Q: What are the target and the starting design, and how do they fit together?

A: The target is protein GrpE from the DPANN group: MKEVSKNKNAENNVSEAILEEKKDFLEDLKRVQADFENYIKRVEKEKEQLKLHAKSELLLRFIDIKEDFERALDKADEGVKMIYDNFNKILKEEGVKEIQAVGNVFNHVLHEAVSVADGSEDKVIDEIQKGYLLGDKVLRTSKVVIGKNSLDLGGN

The starting design is a 64-residue minibinder: SPSDREEAIRELRRLQRKLEDILAEIERGGGVPDEIEDLAKAAEELLRQLRRALREYEEELRRE

All structures and outcomes here come from computational prediction, with nothing measured in an assay. The binder lays two helices against a largely helical face of the target. Binder Leu15, Ile22, Leu39 and Leu46 cover a hydrophobic strip that includes target Phe62, Ile65, Phe69 and Phe87. Alongside it, binder Glu7, Lys18 and Glu25 form salt bridges with target Lys75, Asp68 and Arg61, respectively.

Q: How does a candidate with Lys18→Pro, Glu25→Lys, Glu35→Asp and Leu50→Gly fare?

A: It ranks far worse, and its placement is uncertain. The changes remove the partner of target Asp68 and reverse the charge facing target Arg61. Proline and glycine also tend to destabilize helices, so several causes are plausible.

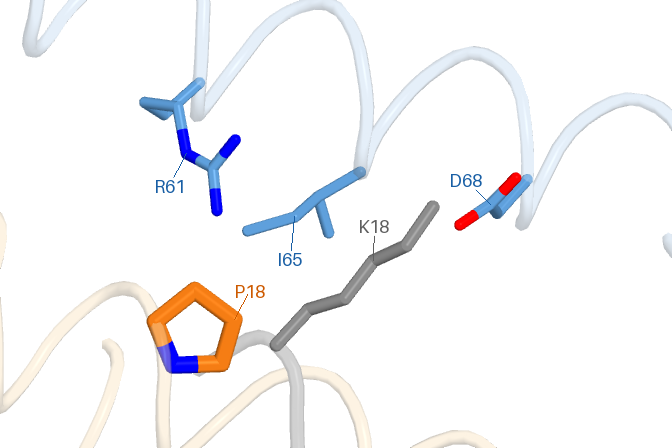
Lys18→Pro near target Arg61, Ile65 and Asp68, with the old side chain gray, the new one orange and target residues blue. Dashes in these pictures mark polar contacts in a single prediction; some don't hold up in repeat predictions, and the text doesn't count them.

Q: What about Glu11→Lys, Leu19→Lys, Leu39→Phe and Ala53→Val?

A: This underperforms in silico, with no reliable pose. Binder Leu19 rests on target Ile65, an unpromising place for a charge. Leu39, in the second helix, fits against target Leu59, Phe62 and Glu94, where a rigid ring may be too bulky.

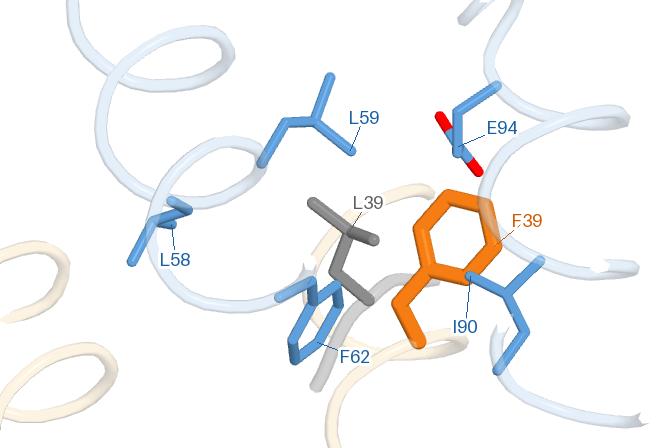
Leu39→Phe, overlaid on the earlier pose, with target Leu58, Leu59, Phe62, Ile90 and Glu94.

Q: And Asp4→Glu, Ile22→Leu, Ile26→Asp and Glu35→Arg?

A: The candidate ranks lower and cannot be placed with confidence. Aspartate puts a charge where binder Ile26 meets target Leu58, and leucine reshapes the side chain lying against target Arg61, Phe62 and Ile65. Either could matter, while Asp4 and Glu35 have little contact to lose.

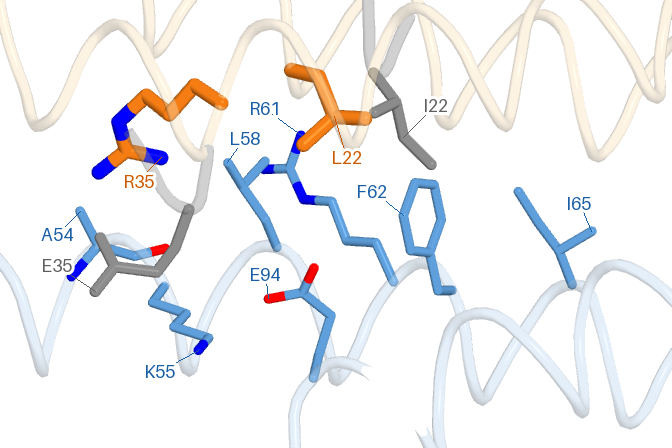
Ile22→Leu and Glu35→Arg, overlaid on the earlier pose, with target Lys55, Leu58, Arg61, Phe62 and Ile65.

Q: What happens with Arg14→Leu, Lys18→Pro, Leu19→Arg and Leu39→Pro?

A: They are expected to reduce affinity, and the pose is unresolved. Removing binder Arg14 might ease repulsion from target Arg71, but each helix receives a proline at a contact position, and arginine replaces a leucine covering target Ile65.

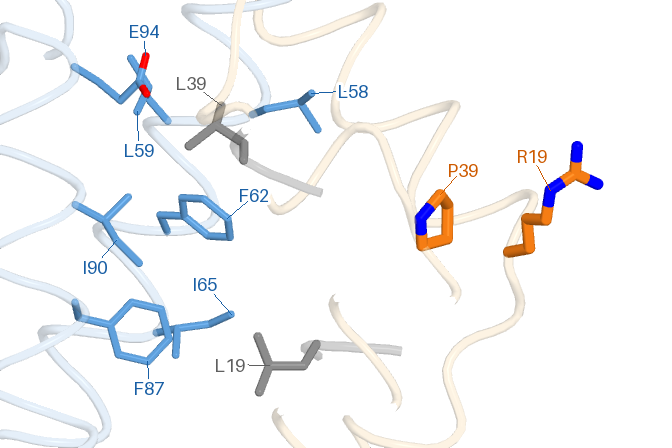
Leu39→Pro and Leu19→Arg, overlaid on the earlier pose, with target Leu59, Phe62, Ile65 and Phe87.

Q: How do Ile22→Val, Ile36→Gln, Leu50→Arg and Ala53→Glu compare?

A: The candidate is predicted to bind far more weakly, with no dependable placement. Binder Ile36, in the loop, lies against target Ala54, Lys55 and Leu58. Making it polar while shortening Ile22 probably thins the hydrophobic cover, and the new charges in the second helix may add to the cost.

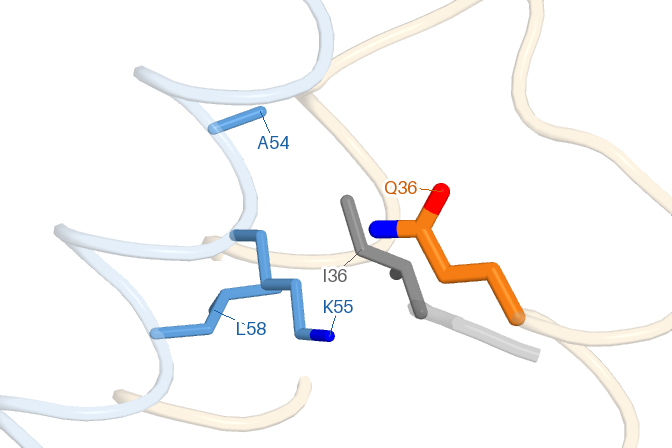
Ile36→Gln, overlaid on the earlier pose, with target Ala54, Lys55 and Leu58.

Q: What comes of Leu12→Tyr, Lys18→Arg, Ile26→Tyr and Ala42→Trp?

A: This ranks worse and leaves the pose in doubt. Binder Leu12, Ile26 and Ala42 touch target Val80, Leu58 and Ile90, respectively, and large rings there may crowd the interface. Arginine keeps the charge at position 18 but alters its geometry.

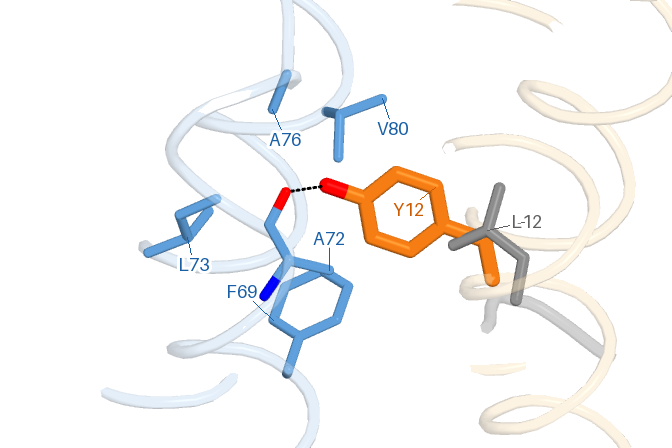
Leu12→Tyr with target Phe69, Ala72, Leu73, Ala76 and Val80.

Q: And Leu12→Ala, Glu25→Leu, Pro33→Ile and Ile36→Thr?

A: The candidate underperforms in silico, without a trustworthy pose. Smaller side chains offer less surface to target Val80 and Leu58, and leucine cannot form a salt bridge with target Arg61. Losing Pro33, beside target Lys51, might also loosen the binder's loop.

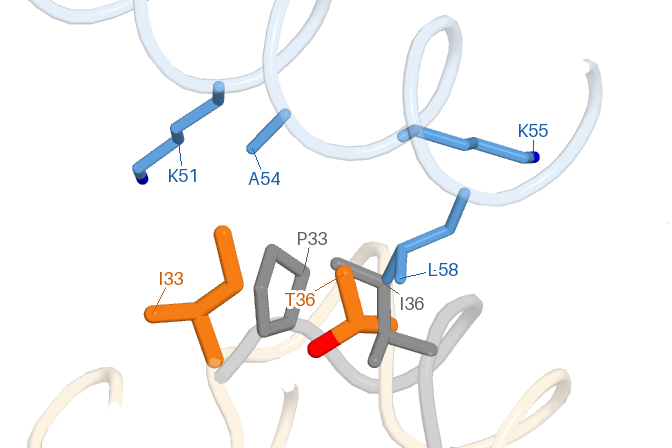
Ile36→Thr and Pro33→Ile with target Lys51, Ala54, Lys55 and Leu58.

Q: Where do Leu15→His, Glu25→Leu, Ala42→Arg and Ala43→Gly land?

A: They rank lower, and the model finds no clear placement. Polar side chains replace those facing target Phe69 and Ile90, glycine removes the methyl group against target Phe62, and target Arg61 loses its acidic partner. All are plausible costs.

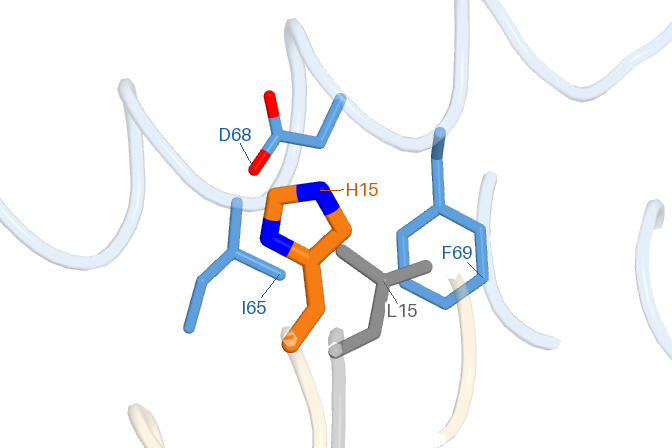
Leu15→His, overlaid on the earlier pose, with target Ile65, Asp68 and Phe69.

Q: What about Asp4→Arg, Leu15→Ile, Gly30→Phe and Ala53→Ile?

A: This ranks far better and becomes the working design. Binder Ala53 has no steady contact, whereas isoleucine reaches target Gly79, Val80 and Ile83. Arg4 hydrogen-bonds to the backbone of target Asp74, where aspartate only grazes neighboring Lys75. Ile15 keeps leucine's contacts with target Asp68 and Phe69, and Phe30 makes no lasting contact.

The added reach plausibly outweighs losses elsewhere, including the Glu7 salt bridge and Ile26's contact with target Leu58, but no single change can take the credit.

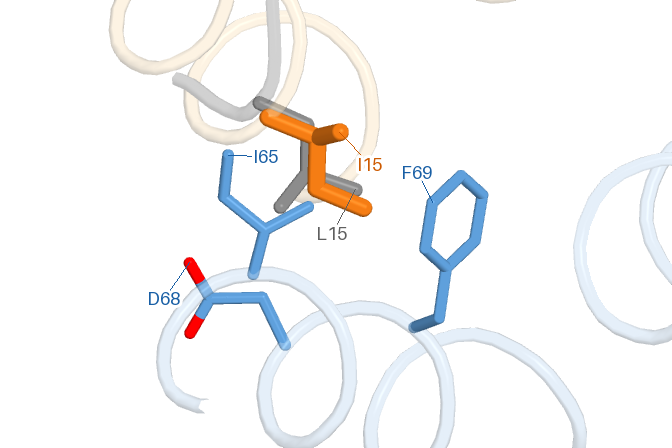
Leu15→Ile with target Ile65, Asp68 and Phe69.

Q: From there, how do Ile15→Met, Ile22→Leu, Leu39→Ile and Ala42→Ile do?

A: The candidate ranks far below the working design, and its pose is uncertain. Every replacement is hydrophobic, which suggests that shape matters too. Isoleucine branches closer to the backbone than binder Leu39 and may fit poorly among target Leu58, Leu59 and Phe62, while extra bulk at position 42 may crowd target Ile90.

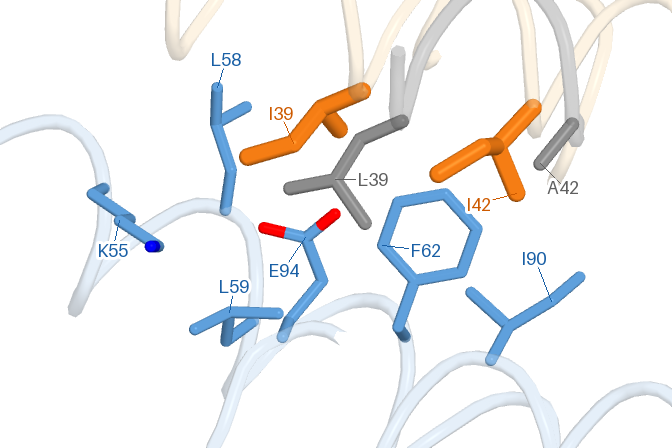
Leu39→Ile and Ala42→Ile with target Leu58, Leu59, Phe62, Ile90 and Glu94.

Q: And Glu11→Trp, Glu25→Arg, Leu39→Gln and Ile53→Val?

A: They are expected to reduce affinity sharply. Binder Arg25 sets a like charge beside target Arg61 in place of a salt bridge. Gln39 keeps target Leu58 and Phe62 but loses Leu59 and Glu94, and Val53 keeps target Ile83 but loses Gly79 and Val80. Trp11 spreads from target Ala72 onto Asp68 and Arg71, apparently without making up the difference.

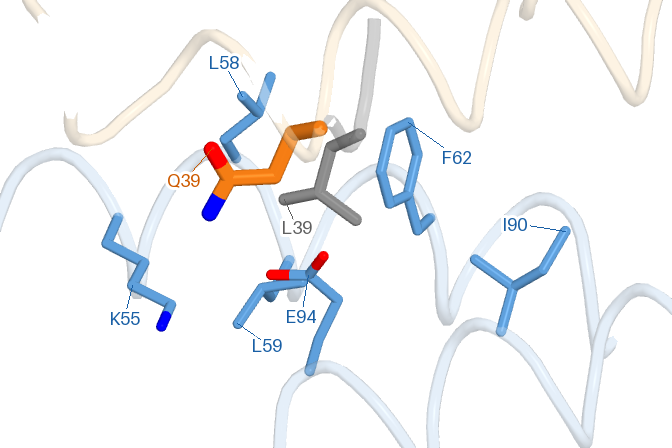
Leu39→Gln with target Lys55, Leu58, Leu59, Phe62, Ile90 and Glu94.

Q: What follows from Arg4→Glu, Leu12→Lys, Ile53→Trp and Tyr57→Gly?

A: This underperforms by a wide margin in silico and has no settled pose. It removes the side chains that hydrogen-bond to target Asp74 and Asp77. Around target Val80, it also introduces a charge and a bulky ring, so this whole end of the interface is probably disrupted.

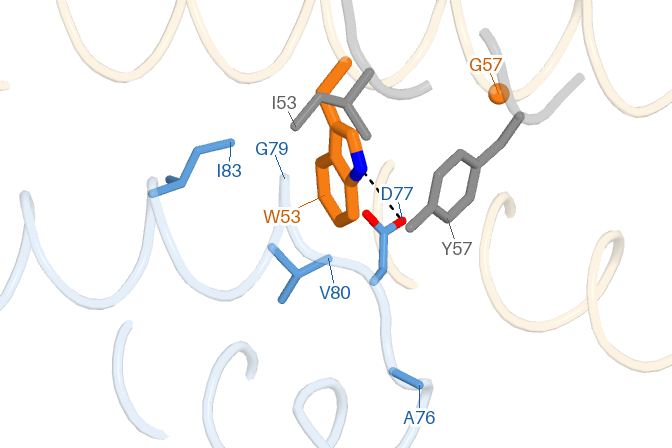
Ile53→Trp and Tyr57→Gly with target Ala76, Asp77, Gly79, Val80 and Ile83.

Q: What does Lys18→Trp do alone?

A: The candidate is predicted to bind far more weakly, and its placement becomes unreliable. In the working design, this first-helix lysine lays its carbon chain on target Ile65 and forms salt bridges with target Asp64 and Asp68. Tryptophan is bulkier and uncharged, so it probably cannot fill that double role. Here the loss belongs to one change.

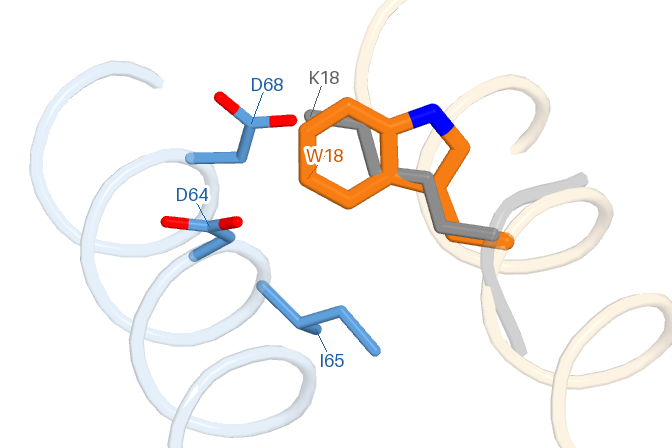
Lys18→Trp with target Asp64, Ile65 and Asp68.

Q: How about Leu12→Ile, Lys18→Arg, Pro33→Ala and Asp38→Ser?

A: It ranks far worse, and the binder adopts a different pose. Ile12 meets target Phe69 and Ile83 instead of Val80, while Arg18 holds none of lysine's contacts. Ala33 only brushes target Leu50, and Ser38 removes a like charge near target Glu94. Positive charge alone may be insufficient at position 18, although the shifted pose obscures the cause.

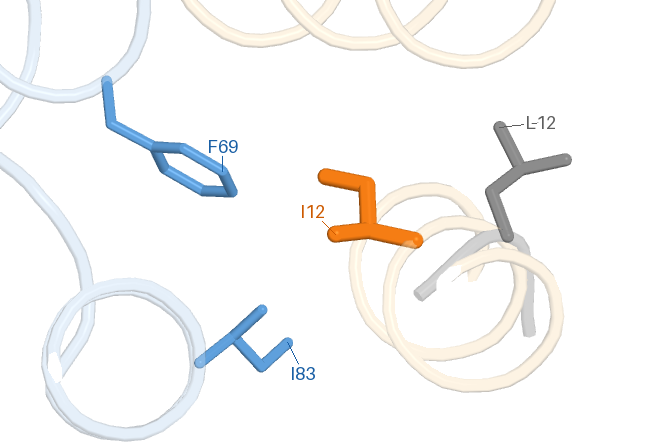
Leu12→Ile with target Phe69 and Ile83, the old binder overlaid on the new pose.

Q: And Glu11→Leu by itself?

A: It ranks about the same, so the working design keeps glutamate. Both side chains rest on target Ala72, and binder Ile26 regains target Leu58 without evident benefit. The charge at position 11 seems dispensable.

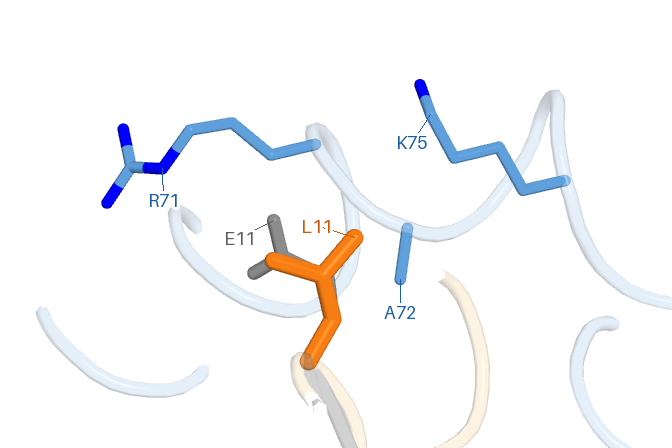
Glu11→Leu with target Arg71, Ala72 and Lys75.

Q: What does Ala43→Val do?

A: It is expected to enhance affinity and is carried forward. In the working design, this second-helix alanine hardly reaches target Phe62, whereas valine sits against the ring, probably filling a small gap. Binder Leu46 and Gln49 also pick up target Asn86, the latter by a hydrogen bond, while loop residues Glu35 and Ile36 lose contacts.

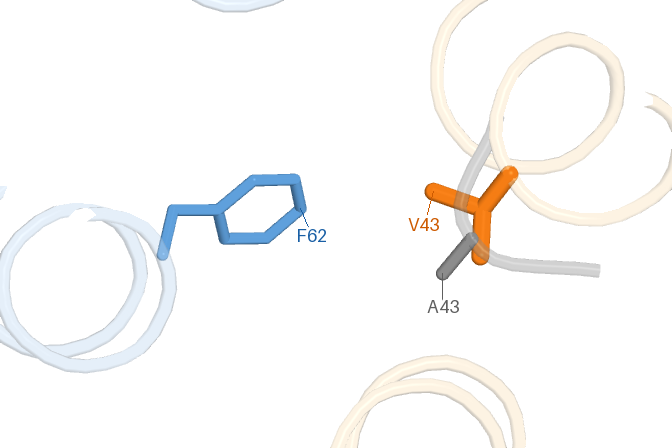
Ala43→Val with target Phe62.

Q: How do Ala8→Leu, Glu11→Met, Glu25→Asp and Leu46→Thr fare?

A: The candidate outperforms the working design in silico and replaces it. Binder Leu8 extends from target Lys75 to Ala76. Met11 keeps target Ala72, adds Arg71 and removes a negative charge near Asp68. Asp25 preserves the salt bridge to target Arg61, and Thr46 keeps target Phe87 while trading Ile83 and Asn86 for Phe69.

Elsewhere, the binder's Glu7 salt bridge and some loop contacts return, while its hydrogen bonds to target Asn86 and the Asp77 backbone disappear. Better packing may explain the gain, but it belongs to the changes as a group.

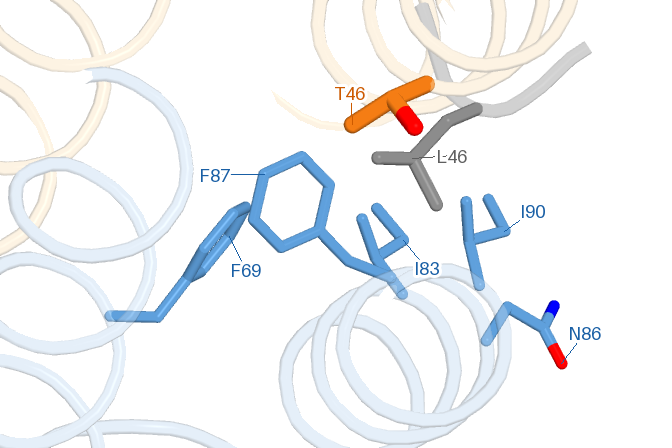
Leu46→Thr with target Phe69, Ile83, Asn86, Phe87 and Ile90.

Q: And Asp21→Glu?

A: The ranking is essentially unchanged, and aspartate stays. Either acid only skims target Arg61, so the extra length seems to add nothing.

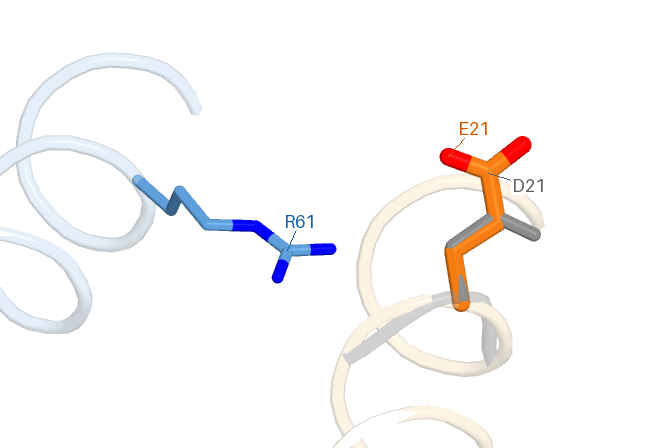
Asp21→Glu with target Arg61.

Q: Which design is best overall?

A: It is the working design carrying Asp4→Arg, Ala8→Leu, Glu11→Met, Leu15→Ile, Glu25→Asp, Gly30→Phe, Ala43→Val, Leu46→Thr and Ala53→Ile. It ranks far above the start and has a confidently predicted interface.

Its sequence is: SPSRREELIRMLRRIQRKLEDILADIERGFGVPDEIEDLAKAVEETLRQLRRILREYEEELRRE

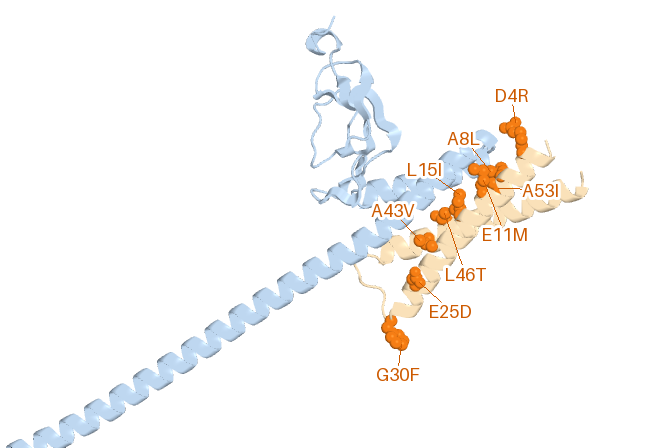
The whole final complex, with the target pale blue, the binder pale orange and side chains that differ from the start as orange spheres.

Q: What does this target want from a binder?

A: The predictions favor closely fitted, mostly aliphatic side chains along its hydrophobic strip. Binder Ile22, Leu39 and Val43 surround target Phe62, Leu19 covers Ile65, Ile15 and Thr46 meet Phe69, and a small Ala42 faces Ile90. Binder Leu12 and Ile53 cover target Val80, with Ile53 also reaching Ile83.

Beside the strip, they favor lysine at binder position 18 for target Asp64 and Asp68, and an acid at 25 for target Arg61. Binder Arg4 and Tyr57 supply hydrogen bonds to the target's Asp74 backbone and Asp77, while positions 11 and 21 tolerate some variation.

The predictions disfavor prolines within the helices, charges or large rings on the hydrophobic strip, and a positive charge facing target Arg61. Even conservative swaps at binder positions 12, 22 and 39 appear only in lower-ranked candidates. Most of this evidence comes from grouped changes, so the firmest predicted lessons are to keep Lys18 and to fill the space beside target Phe62 with Val43.